User: What chemical problem does this site on the enamine deaminase RidA from Rhodobacterales pose for an antibody Fv?

Model: Its helices and loops mix charged glutamates and lysines with nonpolar side chains and exposed backbone. A binder has to cover the greasy parts while giving polar groups partners to replace the water they lose. All structures and outcomes here are computed, not measured.

User: Here is the target: MITRHIQGKIHHRIVEHGDTVYIGGLVATDKTKDMKGQAQEIFGKLEELLAQAGTSKEKLLQVMIYSAAFDQKDAFNEAWCEWLAPETFPVRAYIGGAELSPGTLVEVVTVASK

And the starting Fv: VH: QVQLQHSGGGLEQPGGSLRISCAASGFTSSFHSSSWVRQAPGKGLQWVSTIIGDDDTTHYADSVRGRFTVSRDTSKNMVYLQMNSLRVEDTALYYCVKRKSIPLFWGQGTLVTVSS VL: DIQMTQSPATLSVSPGETVTLSCRASQSTMLFLAWYRHKAGQAPMILVSGITKRASGAPARFSGSGYGTEFTLTITSLQSEDFAVYYCLQSFQFPWTFGQGTKVEVK

The two are predicted to dock like this:
Amino acid sequence: MITRHIQGKIHHRIVEHGDTVYIGGLVATDKTKDMKGQAQEIFGKLEELLAQAGTSKEKLLQVMIYSAAFDQKDAFNEAWCEWLAPETFPVRAYIGGAELSPGTLVEVVTVASK
Amino acid sequence: QVQLQHSGGGLEQPGGSLRISCAASGFTSSFHSSSWVRQAPGKGLQWVSTIIGDDDTTHYADSVRGRFTVSRDTSKNMVYLQMNSLRVEDTALYYCVKRKSIPLFWGQGTLVTVSS
Amino acid sequence: DIQMTQSPATLSVSPGETVTLSCRASQSTMLFLAWYRHKAGQAPMILVSGITKRASGAPARFSGSGYGTEFTLTITSLQSEDFAVYYCLQSFQFPWTFGQGTKVEVK
Repeated sequence: MITRHIQGKIHHRIVEHGDTVYIGGLVATDKTKDMKGQAQEIFGKLEELLAQAGTSKEKLLQVMIYSAAFDQKDAFNEAWCEWLAPETFPVRAYIGGAELSPGTLVEVVTVASK
Repeated sequence: QVQLQHSGGGLEQPGGSLRISCAASGFTSSFHSSSWVRQAPGKGLQWVSTIIGDDDTTHYADSVRGRFTVSRDTSKNMVYLQMNSLRVEDTALYYCVKRKSIPLFWGQGTLVTVSS
Repeated sequence: DIQMTQSPATLSVSPGETVTLSCRASQSTMLFLAWYRHKAGQAPMILVSGITKRASGAPARFSGSGYGTEFTLTITSLQSEDFAVYYCLQSFQFPWTFGQGTKVEVK
């Protein structure tokens, strides 16, 4: 069974299939923040969406990280480790060189379990 | 302020069983994991076991695997350590340790003594 | 397993002195490195977490530093309650491992 939430123009923010939750790409709204600040804002938005889907950050399965600046990975990782305990880290990839909209340093795409 | 309240503990014979527990209060969110750490007399600190939130995945130190069982009751925000087949070397002060991310929160500990 | 090695094993110092304690990990702990002060009969007191972040409630005289696999706790102007055993802990992967401890004692 597929359930779709938060319809946008060309996508839904949340799609559920069985016990699996797919959350669309998230970016920070405040483009004046540095990498750590943008990541923190994204993680806050993600927690809200996970809760709306009836799950939590402890049940992350996969996080894809698209970054405009590979040399900012350590700053992203600082926000990451401040956010998650290592025993529940999902699978992850940090991809640099992404062309993102002006001011956007990072975009995060997430899969979680219920 | 987070407070971790221990209960249980006491004296037991080798081969016996004992259950200790830990209740969390003073906060509104769940922890990612709950752990037990112990310190035997004259020794350093040793991690014993962890139970991970939501899916109850468990991890054990080699010295206790098969004898100790960590569990929890989410409705009461309680964590338990069932200690079976106790040995003299299990004598220690046992601490409940909880976390959501980087910082760890420690209880005051409960004493378990195993002797003939 | 990540092995944690502390040095020195014992440090004999006078009140008011500044001391530096060392901790080395056999591999990366990411940010999951903490320092504790442990006085007999009490729960370990967290001093520093995340390598460098002083814990809430920890006195300002405590500071942490480090990079890679080498970590340092610095205590400025030692107080009477600072004569205790200090542990570093990695909580990055299971089994969690502590250093063997550094005993700071009165000279």

Numbering is sequential along each chain. H: and L: mark the heavy and light chains, and unprefixed residues are the target's. With this Fv as the template, what about valine in place of H:Ile52 and tyrosine in place of L:Phe92?

Model: Predicted binding is about the same, so the template stays. In CDR-H2, valine packs against Glu87 as isoleucine does, and in CDR-L3 the ring still rests on Pro86. Both substitutions preserve the side chain's character.

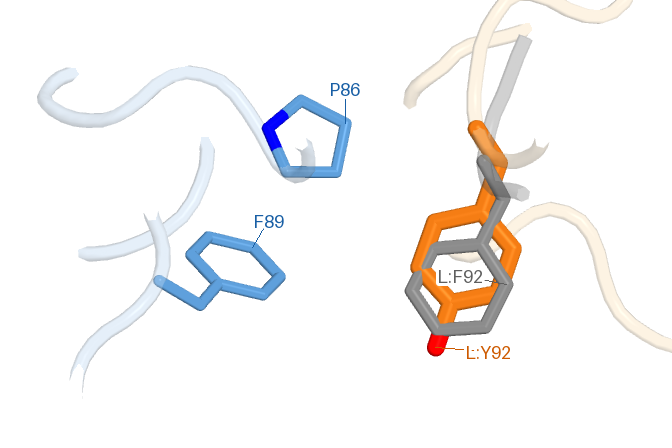
Tyrosine (orange) in place of L:Phe92 (gray), with target Pro86 and Phe89 (blue). In every panel, a dashed line is a polar contact in that particular model; the discussion ignores those that don't recur across predictions.

User: Arginine in place of H:Ser101, with valine in place of L:Phe32?

Model: This design is predicted to bind far worse. In the template, the CDR-H3 serine hydrogen-bonds to the Glu82 backbone, and the CDR-L1 phenylalanine covers Cys81, Pro86 and Phe89. No reliable pose emerges afterward, so either the added bulk or the lost ring could be responsible.

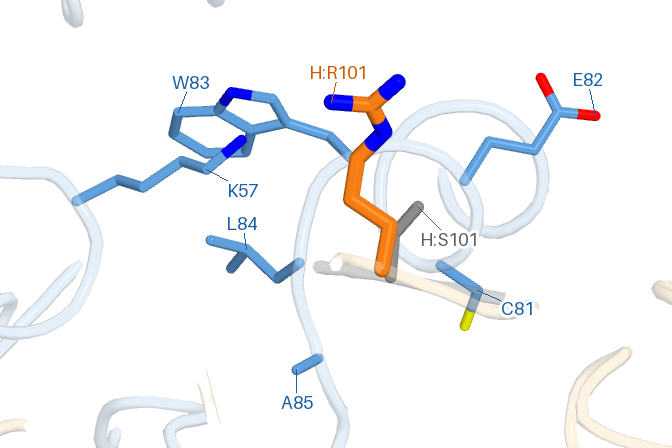
Arginine in place of H:Ser101, with target Lys57 and Cys81 through Ala85.

User: Tyrosine in place of L:Phe32, and leucine in place of L:Phe94?

Model: The pair is expected to make little difference and is not kept. Tyrosine preserves the ring's packing and adds hydrogen bonds to the Cys81 and Leu84 backbone. However, leucine in CDR-L3 loses the contact with Glu87, and L:Met30 leaves Cys81. Gains and losses may cancel.

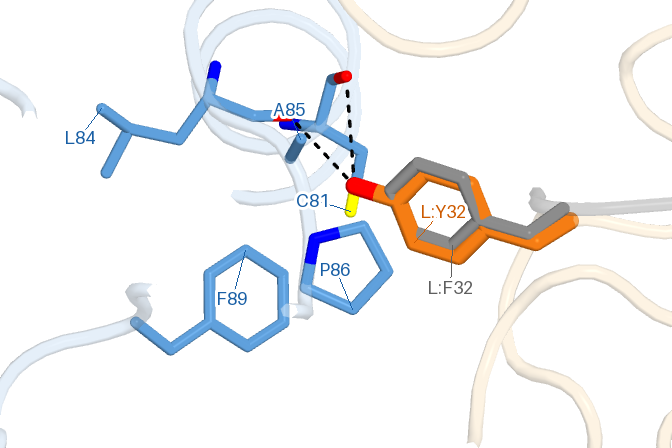
Tyrosine in place of L:Phe32, with target Cys81, Leu84, Ala85, Pro86 and Phe89.

User: Asparagine in place of H:Ile52, plus aspartate in place of L:Phe92?

Model: These are predicted to destabilize the complex severely, leaving its arrangement uncertain. Nonpolar groups that lie against Glu87 and Pro86 both turn polar. Aspartate would be costly to bury against proline, though its share cannot be isolated.

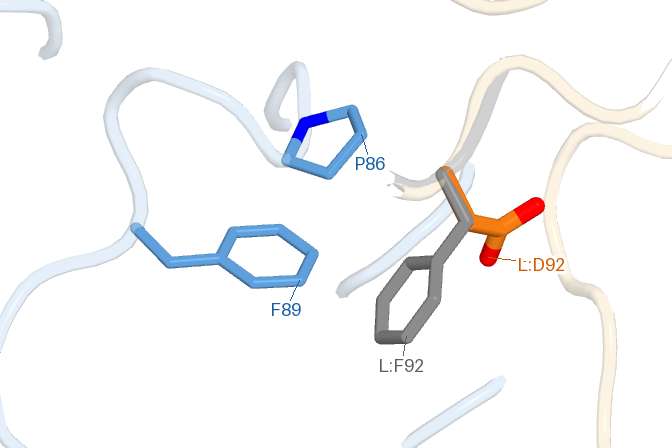
Aspartate in place of L:Phe92, overlaid on the template's pose, with target Pro86 and Phe89.

User: Leucine in place of L:Phe32, and arginine in place of L:Ser91?

Model: The design is expected to bind much worse, and has no dependable pose. The CDR-L3 serine only grazes Pro86, so a long, charged replacement may crowd that spot, while leucine lacks the flat face that covers the nonpolar patch.

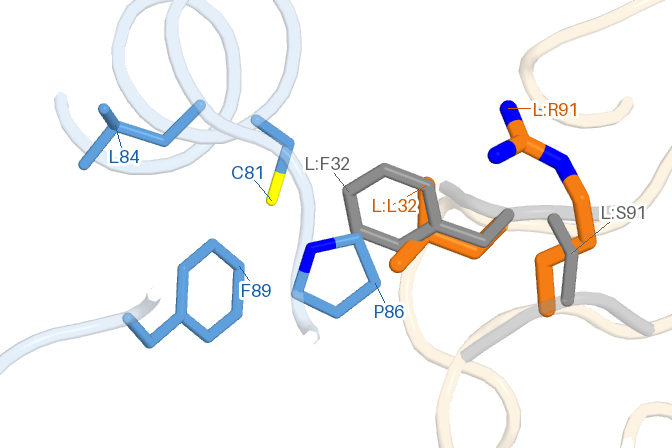
Leucine in place of L:Phe32 and arginine in place of L:Ser91, overlaid on the template's pose, with target Cys81, Leu84, Pro86 and Phe89.

User: Serine in place of H:His32, with alanine in place of H:Ser101?

Model: This design is predicted to bind better and becomes the template. In CDR-H1, histidine makes no lasting contact, whereas serine brushes Glu58, Ala85 and Glu87. Alanine trades the Glu82 backbone hydrogen bond for packing on Glu82 and Trp83. A methyl group may fit snugly there, but either substitution could supply the gain.

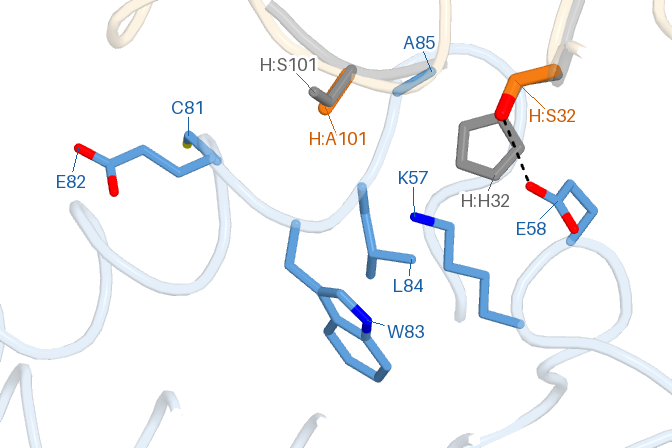
Serine in place of H:His32 and alanine in place of H:Ser101, with target Lys57, Glu58 and Cys81 through Ala85.

User: Valine in place of H:Ile102, and methionine in place of L:Phe32?

Model: Together they are expected to hurt badly, and the pose becomes unreliable. The CDR-H3 isoleucine packs on Cys81 and Glu82, and the phenylalanine also meets Cys81. Shortening one and making the other flexible may loosen that shared patch.

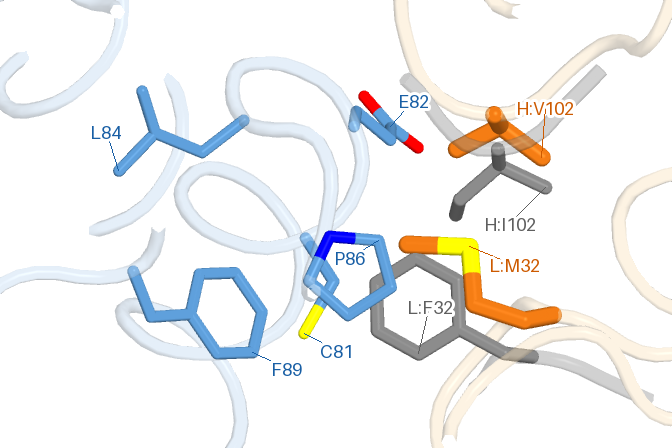
Valine in place of H:Ile102 and methionine in place of L:Phe32, with target Cys81, Glu82, Leu84, Pro86 and Phe89.

User: Tyrosine in place of H:Ala101?

Model: It is predicted to bind worse. Tyrosine still touches Trp83 but loses Glu82, suggesting that a large ring cannot settle where the methyl group does.

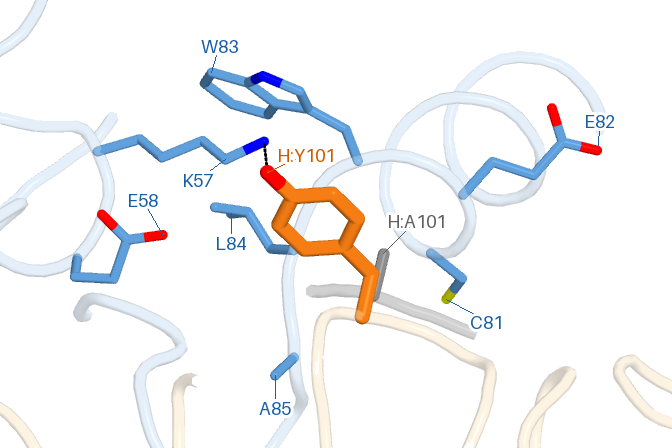
Tyrosine in place of H:Ala101, with target Lys57, Glu58 and Cys81 through Ala85.

User: Threonine in place of L:Phe92?

Model: That is expected to hurt. Phenylalanine lies against Pro86, while threonine hardly reaches it. Aromatic faces stack well on proline, which probably explains the cost.

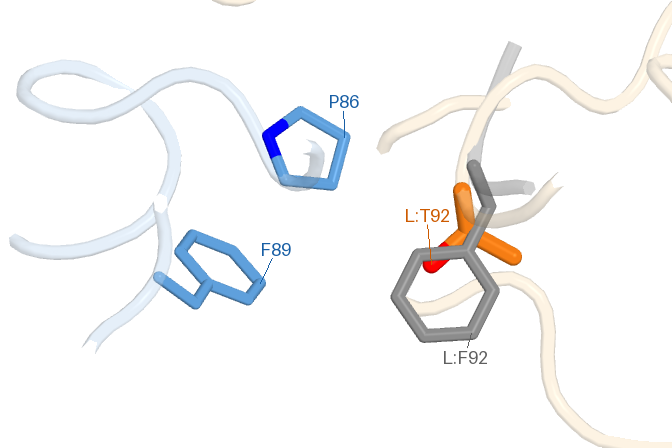
Threonine in place of L:Phe92, with target Pro86 and Phe89.

User: Methionine in place of L:Phe32, with histidine in place of L:Phe92?

Model: A large destabilization is predicted, with no trustworthy pose. Both phenylalanines contact Pro86, and a flexible chain and a smaller, polar ring may cover it poorly.

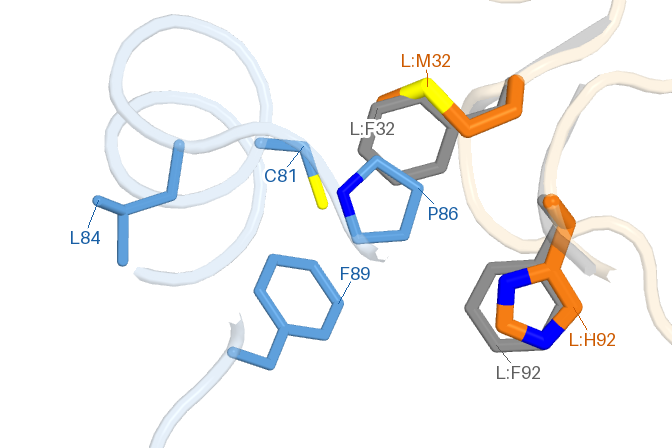
Methionine in place of L:Phe32 and histidine in place of L:Phe92, overlaid on the template's pose, with target Cys81, Leu84, Pro86 and Phe89.

User: Valine in place of L:Phe32, and alanine in place of L:Ser91?

Model: This design is predicted to bind worse. Valine keeps Pro86 but loses Cys81 and Phe89, while alanine, like serine, only skims Pro86. H:Ile102 also leaves Glu82. A new backbone hydrogen bond between H:Lys100 and Lys57 apparently cannot make up for the lost packing.

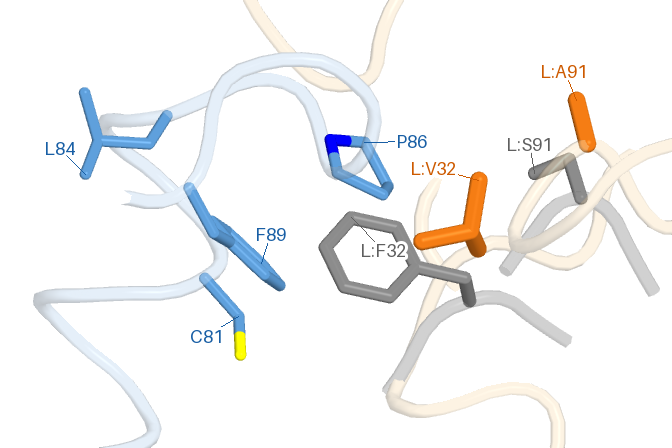
Valine in place of L:Phe32 and alanine in place of L:Ser91, with target Cys81, Leu84, Pro86 and Phe89.

User: Glutamine in place of H:Ser32, and leucine in place of H:Pro103?

Model: The pair is predicted to stabilize the complex, giving a new template. Where serine only brushes the surface, glutamine packs on Lys57, Glu58, Leu84 and Ala85 and hydrogen-bonds to the Trp83 and Ala85 backbone. Its reach and amide seem well suited, although leucine, which like proline has no stable target contact, might reshape CDR-H3. Elsewhere, H:Arg99 gains packing on Glu87, and H:Asp54 hydrogen-bonds to Ser56 but nears the like-charged Glu58.

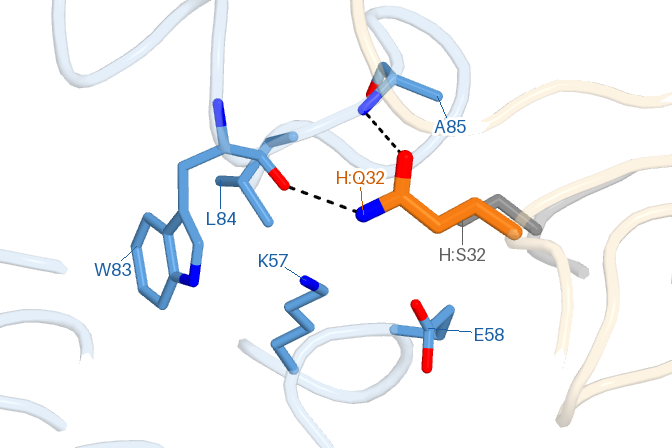
Glutamine in place of H:Ser32, with target Lys57, Glu58, Trp83, Leu84 and Ala85.

User: Alanine in place of H:Arg99, with tyrosine in place of L:Phe92?

Model: Predicted binding is far worse. The CDR-H3 arginine forms a salt bridge with Glu87 and packs along Ala85, Pro86 and Glu87, all of which alanine loses. Tyrosine keeps Pro86 and is tolerated in the first design, so losing arginine is the likely cause.

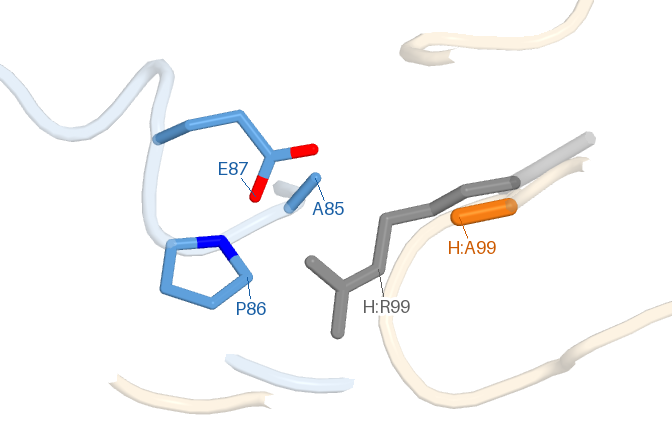
Alanine in place of H:Arg99, with target Ala85, Pro86 and Glu87.

User: Leucine in place of both H:Asp54 and L:Phe32?

Model: This is expected to hurt greatly, and no convincing pose remains. Removing the CDR-H2 aspartate would relieve repulsion from Glu58 but forfeit its Ser56 hydrogen bond and alter its contact with Lys59. With the light-chain ring also gone, the effects cannot be separated.

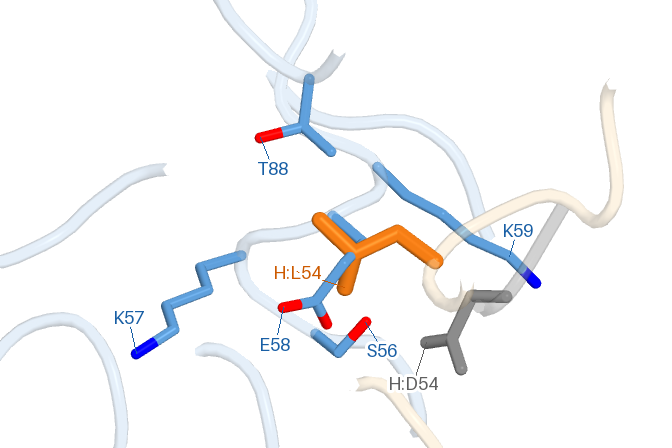
Leucine in place of H:Asp54, overlaid on the template's pose, with target Ser56 through Lys59 and Thr88.

User: Glycine in place of H:Asp55?

Model: It is expected to help, and is carried forward. This CDR-H2 aspartate has no persistent contact, and glycine only grazes Lys59. Neighboring H:Asp54 loses both its Ser56 hydrogen bond and its close charge opposition to Glu58. Less negative charge and a more flexible loop may ease repulsion, so the benefit looks indirect.

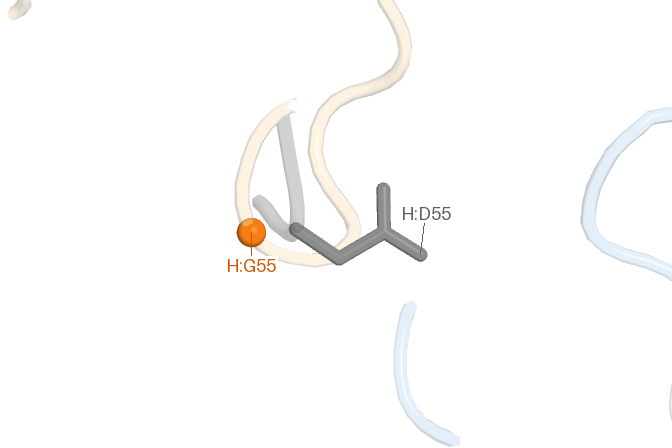
Glycine in place of H:Asp55, with no target residue close enough to be drawn.

User: Which design is best overall?

Model: The one carrying H:Gln32, H:Gly55, H:Ala101 and H:Leu103, with the light chain unchanged. It is predicted to bind far better than the start, with a confidently modelled interface.

Its sequence: VH: QVQLQHSGGGLEQPGGSLRISCAASGFTSSFQSSSWVRQAPGKGLQWVSTIIGDGDTTHYADSVRGRFTVSRDTSKNMVYLQMNSLRVEDTALYYCVKRKAILLFWGQGTLVTVSS VL: DIQMTQSPATLSVSPGETVTLSCRASQSTMLFLAWYRHKAGQAPMILVSGITKRASGAPARFSGSGYGTEFTLTITSLQSEDFAVYYCLQSFQFPWTFGQGTKVEVK

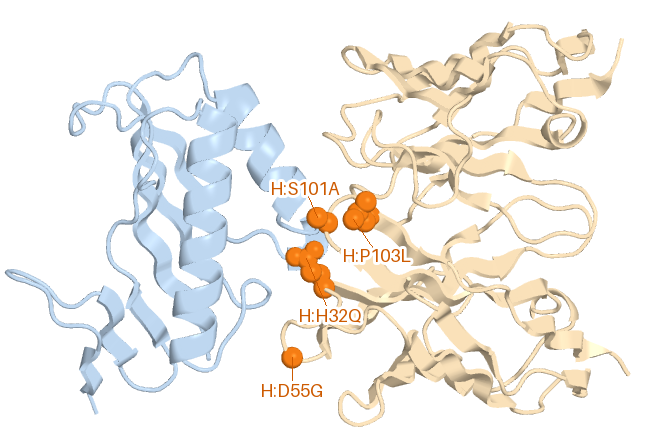
The final complex, with the target pale blue, the binder pale orange and side chains that differ from the start as orange spheres.

User: What does this target want from a binder?

Model: The predictions favor aromatic cover for Cys81, Pro86 and Phe89, supplied by phenylalanine or perhaps tyrosine at L:32 and L:92. L:Met30 and L:Leu31 extend that cover over Cys81, and H:Ile102 packs on Glu82, which forms a salt bridge with L:Lys53. Glu87 is best met by the charge of H:Arg99, backed by a hydrogen bond from H:Ser33 and packing from H:Ile52 and L:Phe94.

They also favor glutamine at H:32 to reach exposed backbone, small alanine at H:101 and glycine at H:55. They argue against bulk at H:101, losing the arginine or either ring on Pro86, and probably against placing charge on the nonpolar patch or clustering acidic residues near Glu58.